# Editing a nanobody against a 2EXR domain-containing protein

The target is a 2EXR domain-containing protein from Pleosporales.

Target sequence: MTVEPRTVNAELTHQTPTDREYYLISSTLVPAVLQACREAQNHGLYQKAFSELAVHGHGAQYVWVDFATDTIDIGESMFDSFKPVASSIQHLRFAREMQAEWFYHTEVEDVKYFVNAKEIWVVPLDGLFSCVGATEEHYWPCGDESVFFIDPDNRERVFRGPDGEDEIDTMYGPKEGMSR

Starting nanobody, numbered sequentially along the chain: QVQLQESGGGTVQPGGSLKLSCSAAPEGGVRIFIMGWFRQAPGQEREFVAGIRLKRGKAYYADSVKGRFTISRDNAMNAVYLQMNSVKAEDTAVYYCAAFLRYSYYLSASTADYWGQGTQVTVSS

Modelled complex:
């Protein structure tokens, strides 16, 4: 029995603008192998995770994950809210406006909570070019070569580390007559 | 605030060499991402010459100077240098040091955050 890597959505949201409490949701379906095969459940291929973030009676109480292989997509959820479970995440994905002042100067420092991240996948909501310089400008606990930038306009286009930034820079950078 | 101070300008013969220096004095924890050089001949707009990422050391050059000019950095001295070799009459201009606090979509005069006072380079026989 083989487990394929997948992206697992795990986000924190609130029901109304006046709701002061966030709760766990996930748009990712339970793996079909767990639904069809008790052997997968008995071998512990997946574990119930993120119960620390759950709110009784609201949303998901846990999410099935294999931390060794699954990429955990927290979307735009605050990094600080994930602090209790951050050390469990080995493959992180998040979405941000990379050049927004709060993210650029302040929130990005919270990426340090993911001390065991082996990979970090970034969806730059303000455009792919906003990622150029990110591995120079910010600390990445996974190391610079394990940061990935996903084209927000074509989610199958992915750029890796400093060389990926140079590729982005070449494709979307200055006009003809200037070398980058 | 960042104060930039250029030095090293002067007169040089065609085919000769000249080295420009720019020192930076950032205040209040301001972080400089790129430092570089622009130049302006009379009646023309400032044009990009060369830039360097201070942390990674990656250099960028205008096509008109590529292979002749070399930009380098000394982070211990908060300085960048422009080594101008094989200079041509067309290189005559006021050279300005510039600093960028973040990567800009264009390394252009309109996106530079801070400027030096300028230093004259004159290429004449």
């Amino acid at each position: 029995m083989t487990v394929e890597p997948r992206t697992v959505n795990a986000e924190l949201t609130h029901q109304t603008p006046t709701d002061r409490e966030y709760y766990l949701i996930s748009s990712t379906l339970v793996p079909a192998v767990l639904q069809a095969c008790r052997e997968a459940q008995n071998h512990g291929l997946y574990q119930k995770a993120f119960s620390e973030l759950a709110v009784h009676g609201h949303g998901a109480q846990y999410v099935w994950v294999d931390f060794a292989t699954d990429t955990i997509d927290i979307g735009e959820s605050m990094f600080d809210s994930f602090k209790p479970v951050a050390s469990s995440i080995q493959h992180l994905r998040f979405a941000r406006e990379m050049q927004a002042e709060w993210f650029y100067h302040t929130e990005v420092e919270d990426v340090k909570y993911f001390v065991n991240a082996k990979e970090i996948w970034v969806v730059p909501l303000d455009g792919l070019f906003s990622c150029v310089g990110a591995t120079e400008e910010h600390y990445w606990p996974c190391g610079d070569e394990s940061v990935f930038f996903i084209d927000p306009d074509n989610r199958e286009r992915v750029f890796r580390g400093p060389d990926g930034e140079d590729e982005i820079d070449t494709m979307y950078g200055p006009k003809e007559g200037m070398s980058r | 605030q960042v104060q930039l101070q250029e030095s090293g300008g002067g007169t040089v013969q065609p085919g000769g060499s000249l080295k420009l220096s720019c020192s930076a004095a950032p205040e209040g924890g301001v972080r400089i991402f790129i430092m570089g050089w622009f130049r302006q001949a009379p009646g023309q707009e400032r044009e990009f010459v060369a830039g360097i990422r201070l942390k990674r050391g990656k250099a960028y050059y205008a096509d008109s100077v590529k292979g002749r000019f070399t930009i380098s950095r000394d982070n211990a001295m908060n300085a960048v240098y422009l080594q101008m070799n094989s200079v041509k009459a067309e290189d005559t201009a006021v050279y300005y040091c510039a600093a960028f606090l973040r990567y800009s979509y264009y390394l252009s005069a309109s996106t530079a955050d801070y400027w030096g006072q300028g230093t004259q380079v004159t290429v004449s026989s």

Every structure and outcome here is a computer prediction, with no lab measurement behind it.

## The CDR2 and CDR3 loops

Q: Is Tyr105Ala predicted to weaken the interaction between binder and target?

A: No, the modelled interaction is essentially unaffected, and the starting design remains the parent. The binder's Tyr105, in CDR3, rests against the target's Phe129. Alanine keeps that contact, so the ring seems dispensable.

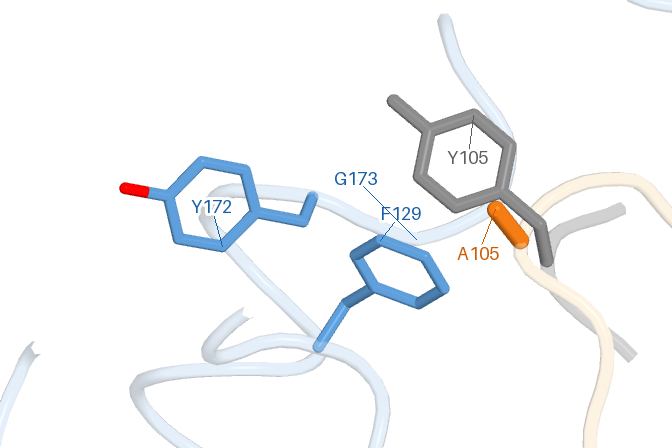
Tyr105Ala near the target's Phe129, Tyr172 and Gly173, with the old side chain gray, the new one orange and target residues blue. Here and below, any dashes link polar atoms that lie close in one sampled model; the description keeps to bonds found in a majority of the models.

Q: Suppose we introduce Arg56Thr and Tyr106Ser. What happens to predicted binding?

A: It decreases, so the parent stays. In CDR2, Arg56 forms a salt bridge with the target's Asp166, lies against Glu136 and Pro162, and makes a backbone hydrogen bond to Glu136. In CDR3, Tyr106 leans on the target's Lys175. The variant has no reliable pose. Both replacements are shorter and one removes a charge, so either could be responsible.

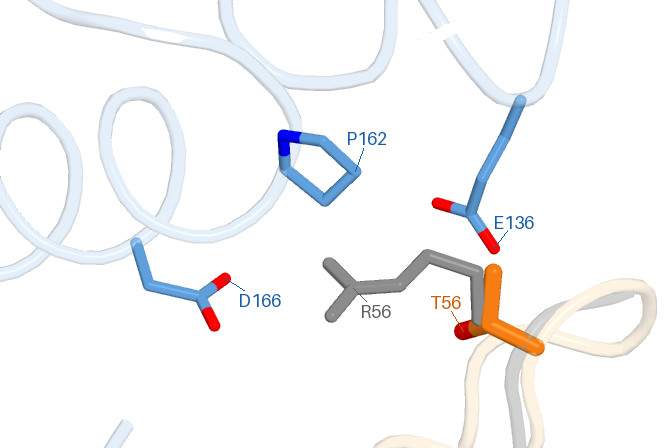
Arg56Thr laid onto the parent's pose, with the target's Glu136, Pro162 and Asp166.

Q: Would you expect Lys55Glu with Tyr103Arg to help this binder engage the target?

A: No, the pair is predicted to hinder engagement severely and is discarded. The binder's Lys55 sits against the target's Glu136, where a glutamate would face a like charge. Its Tyr103 covers the target's Phe129, Val132 and Asp169 and hydrogen-bonds to the aspartate, packing that arginine may reproduce poorly. Without a dependable pose, both explanations are inferences.

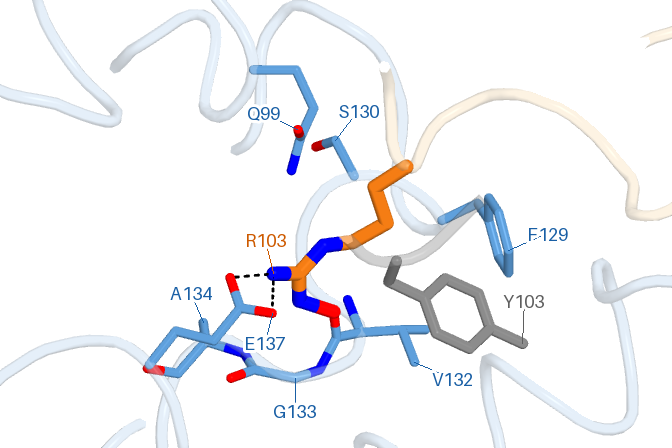
Tyr103Arg among target residues including Phe129, Val132 and Glu137.

Q: Is the Arg56Gly, Tyr103Phe variant a stronger or weaker predicted binder than the parent?

A: Weaker, and it is set aside. Glycine cannot form Arg56's salt bridge to the target's Asp166, and phenylalanine lacks the hydroxyl that Tyr103 offers the target's Asp169. The model cannot place this variant with confidence, and the two effects cannot be separated.

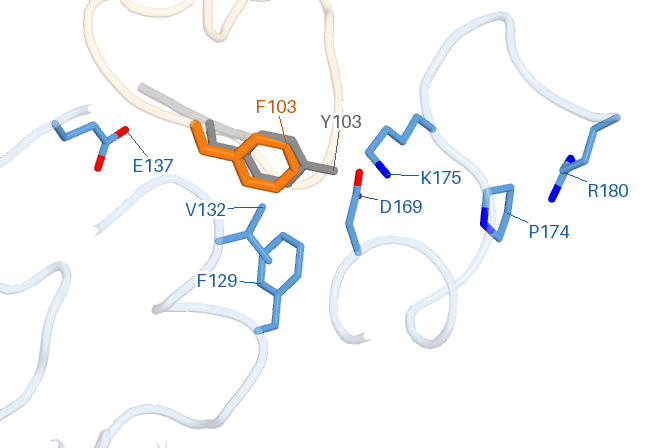
Tyr103Phe with nearby target residues, including Phe129, Val132 and Asp169.

Q: Does Arg53Asp with Arg102Glu represent an improvement in predicted binding?

A: No, a large regression, so the parent stands. Arg53 in CDR2 pairs with the target's Glu136. Arg102 in CDR3 pairs with the target's Glu101, hydrogen-bonds to Gln99 and lies against Tyr104. Reversing both charges probably turns two attractions into repulsions, and no convincing pose emerges.

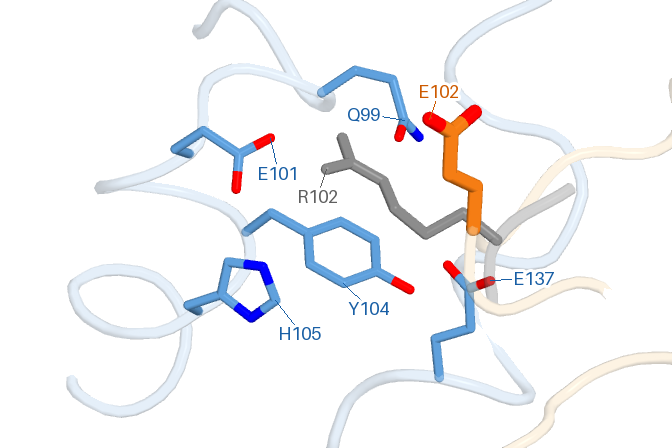
Arg102Glu laid onto the parent's pose, near the target's Gln99, Glu101 and Tyr104.

Q: Does Leu101Phe weaken the modelled interaction?

A: No, it is essentially unaffected, and the edit is not kept. At this CDR3 position, leucine and phenylalanine both only graze the target's Tyr104. The binder's Arg53 gains a salt bridge to the target's Asp169, without a clear benefit.

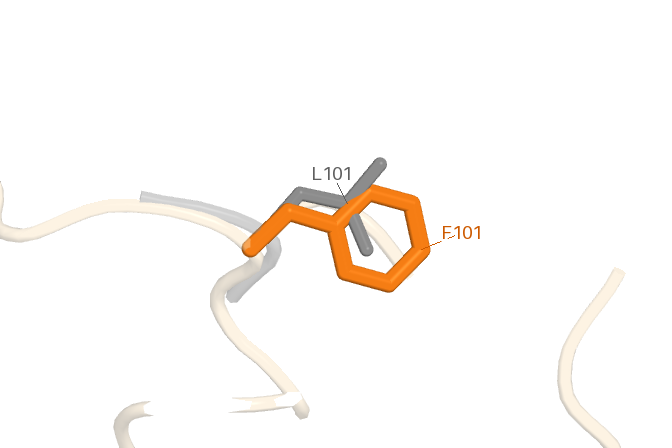
Leu101Phe, with no target residue close enough to draw.

## CDR1 and CDR2 around the target's Glu136

Q: What happens to predicted binding if we introduce Arg31Tyr and Arg56Gln?

A: It decreases, and the parent is retained. Arg31, in CDR1, hydrogen-bonds to the backbone of the target's Glu136. Glutamine at binder position 56 is polar but has no charge to pair with the target's Asp166. With two arginines gone from beside an acidic surface, the pose becomes uncertain.

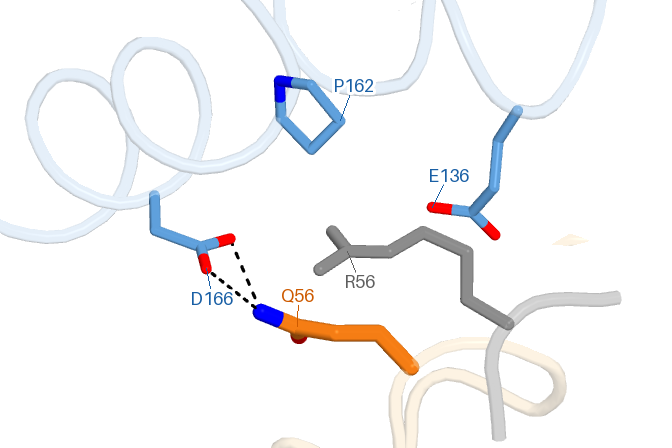
Arg56Gln beside the target's Glu136, Pro162 and Asp166.

Q: Would you expect Arg31Tyr alone to help engagement?

A: No, predicted engagement seems unaffected, so the parent is unchanged. The hydrogen bond gives way to a glancing contact with the target's Glu136 and Glu137. The pose shifts: the binder's Phe33 leaves Glu136, while its Arg53 reaches the target's Asp169. Since this edit is tolerated alone, Arg56Gln is the likelier cause of the previous loss.

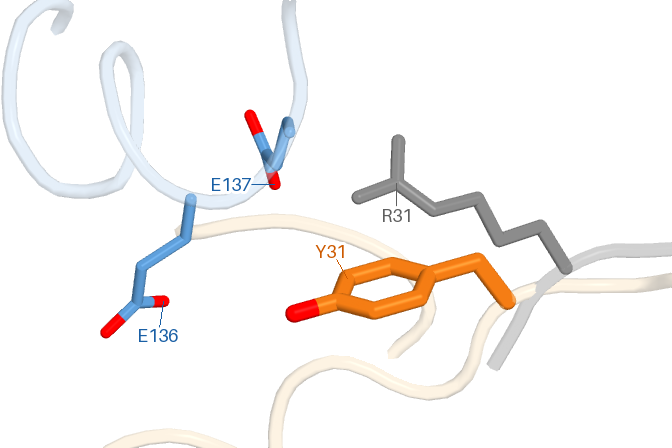
Arg31Tyr next to the target's Glu136 and Glu137.

## Along CDR3

Q: Is the Ser108Trp, Asp113Asn variant predicted to bind more strongly or more weakly than the parent?

A: More strongly, and it becomes the new parent. Ser108 has no consistent contact, whereas tryptophan lies against the target's Arg180, a natural partner for a broad aromatic ring. Binder position 113 makes no lasting contact either way, though removing its negative charge could suit an acidic target. Neither edit is tested alone, so they share the credit.

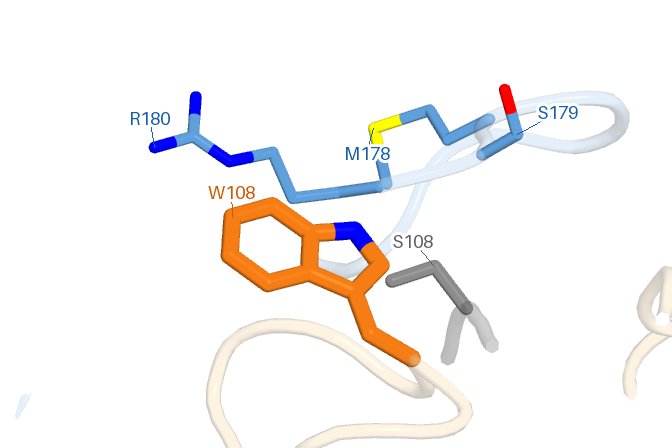
Ser108Trp beside the target's Met178, Ser179 and Arg180.

Q: Does Tyr103Trp improve predicted binding?

A: No, it is a regression and is dropped. In this parent, Tyr103 touches the target's Val132, hydrogen-bonds to Asp169 and makes a backbone hydrogen bond to Glu137. Tryptophan yields no trustworthy pose, perhaps because its double ring is too bulky here.

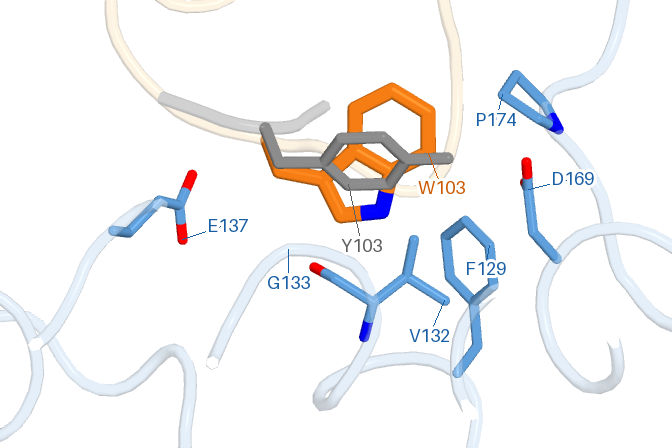
Tyr103Trp amid target residues including Val132, Glu137 and Asp169.

Q: Is Arg102Ile expected to weaken the interaction?

A: Yes, the predicted interaction weakens, so arginine stays. Isoleucine packs against the target's Gln99 and Tyr104, but loses the hydrogen bonds to Gln99 and the salt bridge to Glu101. The binder's Arg31 and Tyr103 also lose hydrogen bonds, while its Lys55 gains one. Packing alone seems a poor substitute for arginine's charged tip.

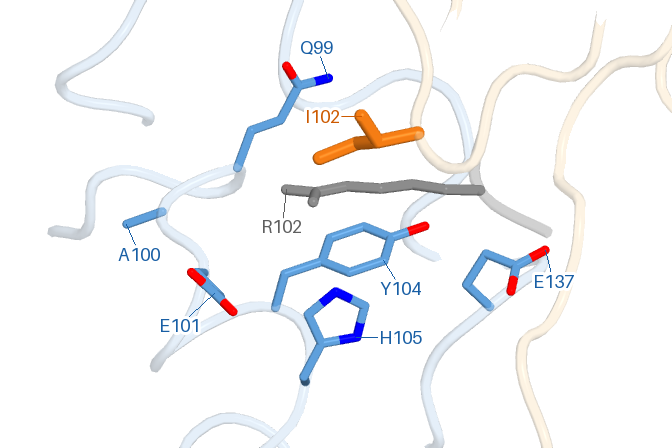
Arg102Ile near the target's Gln99, Glu101 and Tyr104.

Q: Suppose we introduce Leu101Thr. What happens to predicted binding?

A: It increases, and this variant takes over as parent. Threonine, like leucine, only brushes the target's Tyr104, so its own contacts do not explain the gain. Elsewhere, the binder's Tyr103 moves its hydrogen bond from the target's Asp169 to Glu136, and its Lys58 gains one to Thr170. The binder's Arg53 loses its salt bridge to Glu136. The smaller, branched side chain may let CDR3 settle differently.

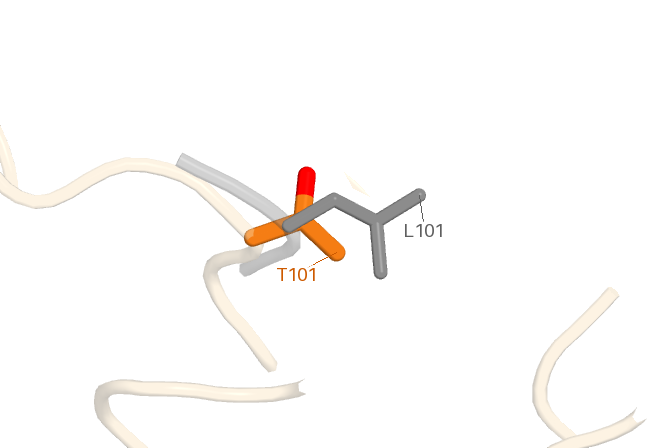
Leu101Thr, with no target residue near enough to show.

## Around the target's Asp169 and Val132

Q: Would you expect Tyr106Phe with Ala109Ser to help the binder engage?

A: Yes, the prediction is that it helps greatly, and both edits carry forward. Tyr106 in the parent hydrogen-bonds to the target's Asp169, while phenylalanine instead meets Met178, a good nonpolar match. Ala109 has no regular contact, but Ser109 makes a backbone hydrogen bond to the target's Lys175.

The binder's Arg53 also regains the target's Glu136, its Arg102 hydrogen-bonds to His105, and its Leu107 settles on Phe129. The loop appears better seated, though neither edit can claim this alone.

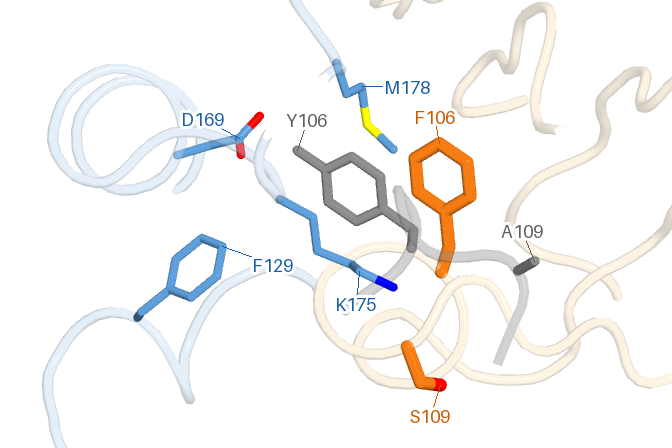
Tyr106Phe and Ala109Ser with the target's Phe129, Asp169, Lys175 and Met178.

Q: Is the Tyr60Leu, Leu107Arg variant a stronger or weaker predicted binder than the parent?

A: Weaker, so neither edit is kept. Tyr60, in CDR2, hydrogen-bonds to the target's Asp169 and lies against it, Met178 and Arg180. Leucine there touches only Met178 and Ser179. At binder position 107, arginine abandons the target's Phe129 and Val132 for Pro174 and a salt bridge with Asp169. Several CDR2 salt bridges rearrange too. The new charge pairs apparently cannot repay the lost packing and hydrogen bonding.

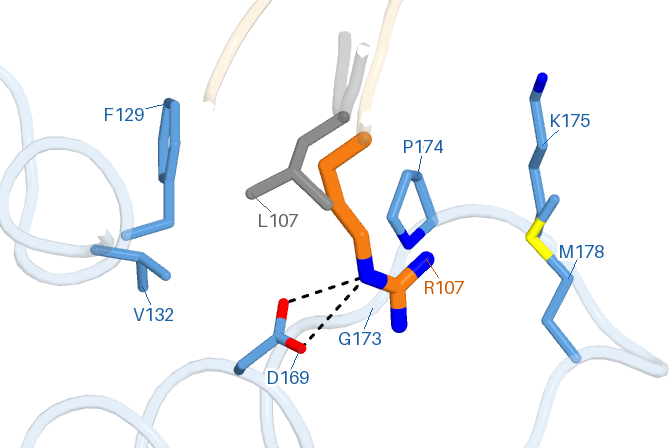
Leu107Arg among target residues including Phe129, Val132, Asp169 and Pro174.

Q: Does Tyr103His represent an improvement in predicted binding?

A: No, it is neither better nor worse, and tyrosine stays. Histidine keeps the packing against the target's Val132, Gly133, Glu136 and Glu137, preserves the hydrogen bonds and adds another to Glu137. A single ring with a polar group seems sufficient.

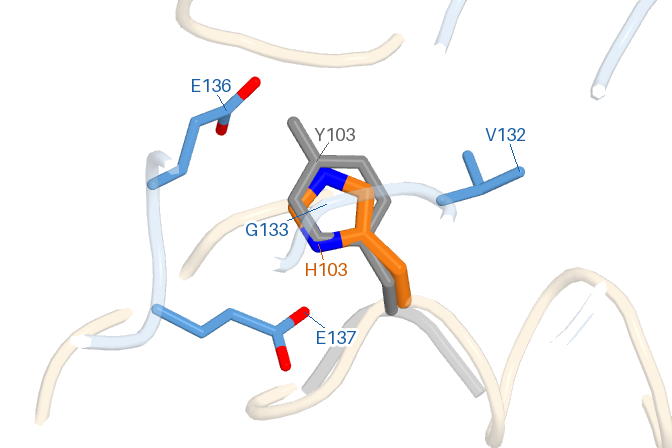
Tyr103His against the target's Val132, Gly133, Glu136 and Glu137.

## The whole interface

The best design carries Leu101Thr, Tyr106Phe, Ser108Trp, Ala109Ser and Asp113Asn, all in CDR3. Its interface is modelled with confidence, and it is predicted to bind far better than the starting nanobody.

Final sequence: QVQLQESGGGTVQPGGSLKLSCSAAPEGGVRIFIMGWFRQAPGQEREFVAGIRLKRGKAYYADSVKGRFTISRDNAMNAVYLQMNSVKAEDTAVYYCAAFTRYSYFLWSSTANYWGQGTQVTVSS

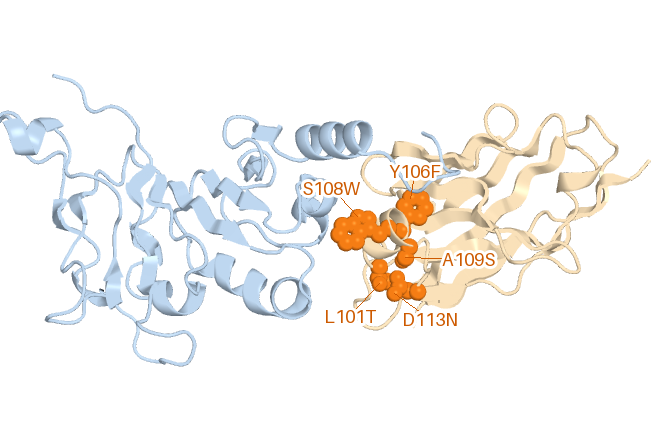
The final complex, with the target pale blue, the binder pale orange and side chains that differ from the start as orange spheres.

The predictions favor positive charge facing the target's acidic residues. The binder's Arg102 serves Glu101 and Gln99, and has the clearest support from a single edit. In CDR2, Arg53, Arg56 and Lys58 together pair with the target's Glu136, Asp163, Asp166 and Asp169.

They also favor nonpolar and aromatic packing from CDR3. The binder's Leu107 covers the target's Phe129 and Val132, Phe106 meets Met178, and Trp108 ends up against Gln99, Phe129 and Ser130. The target's C-terminal tail is held by the binder's Tyr60 and Ser109, along with framework residues Phe48, Tyr61, Asp63 and Lys66.

On the binder, tyrosine or histidine suits position 103, and threonine is preferred at 101. Positions 31 and 105 tolerated the single edits tried in the starting design. The predictions argue against tryptophan at 103 and isoleucine at 102. From paired edits only, they also discourage acids at 53, 55 or 102, removing Arg56, and replacing Tyr60 and Leu107 with leucine and arginine.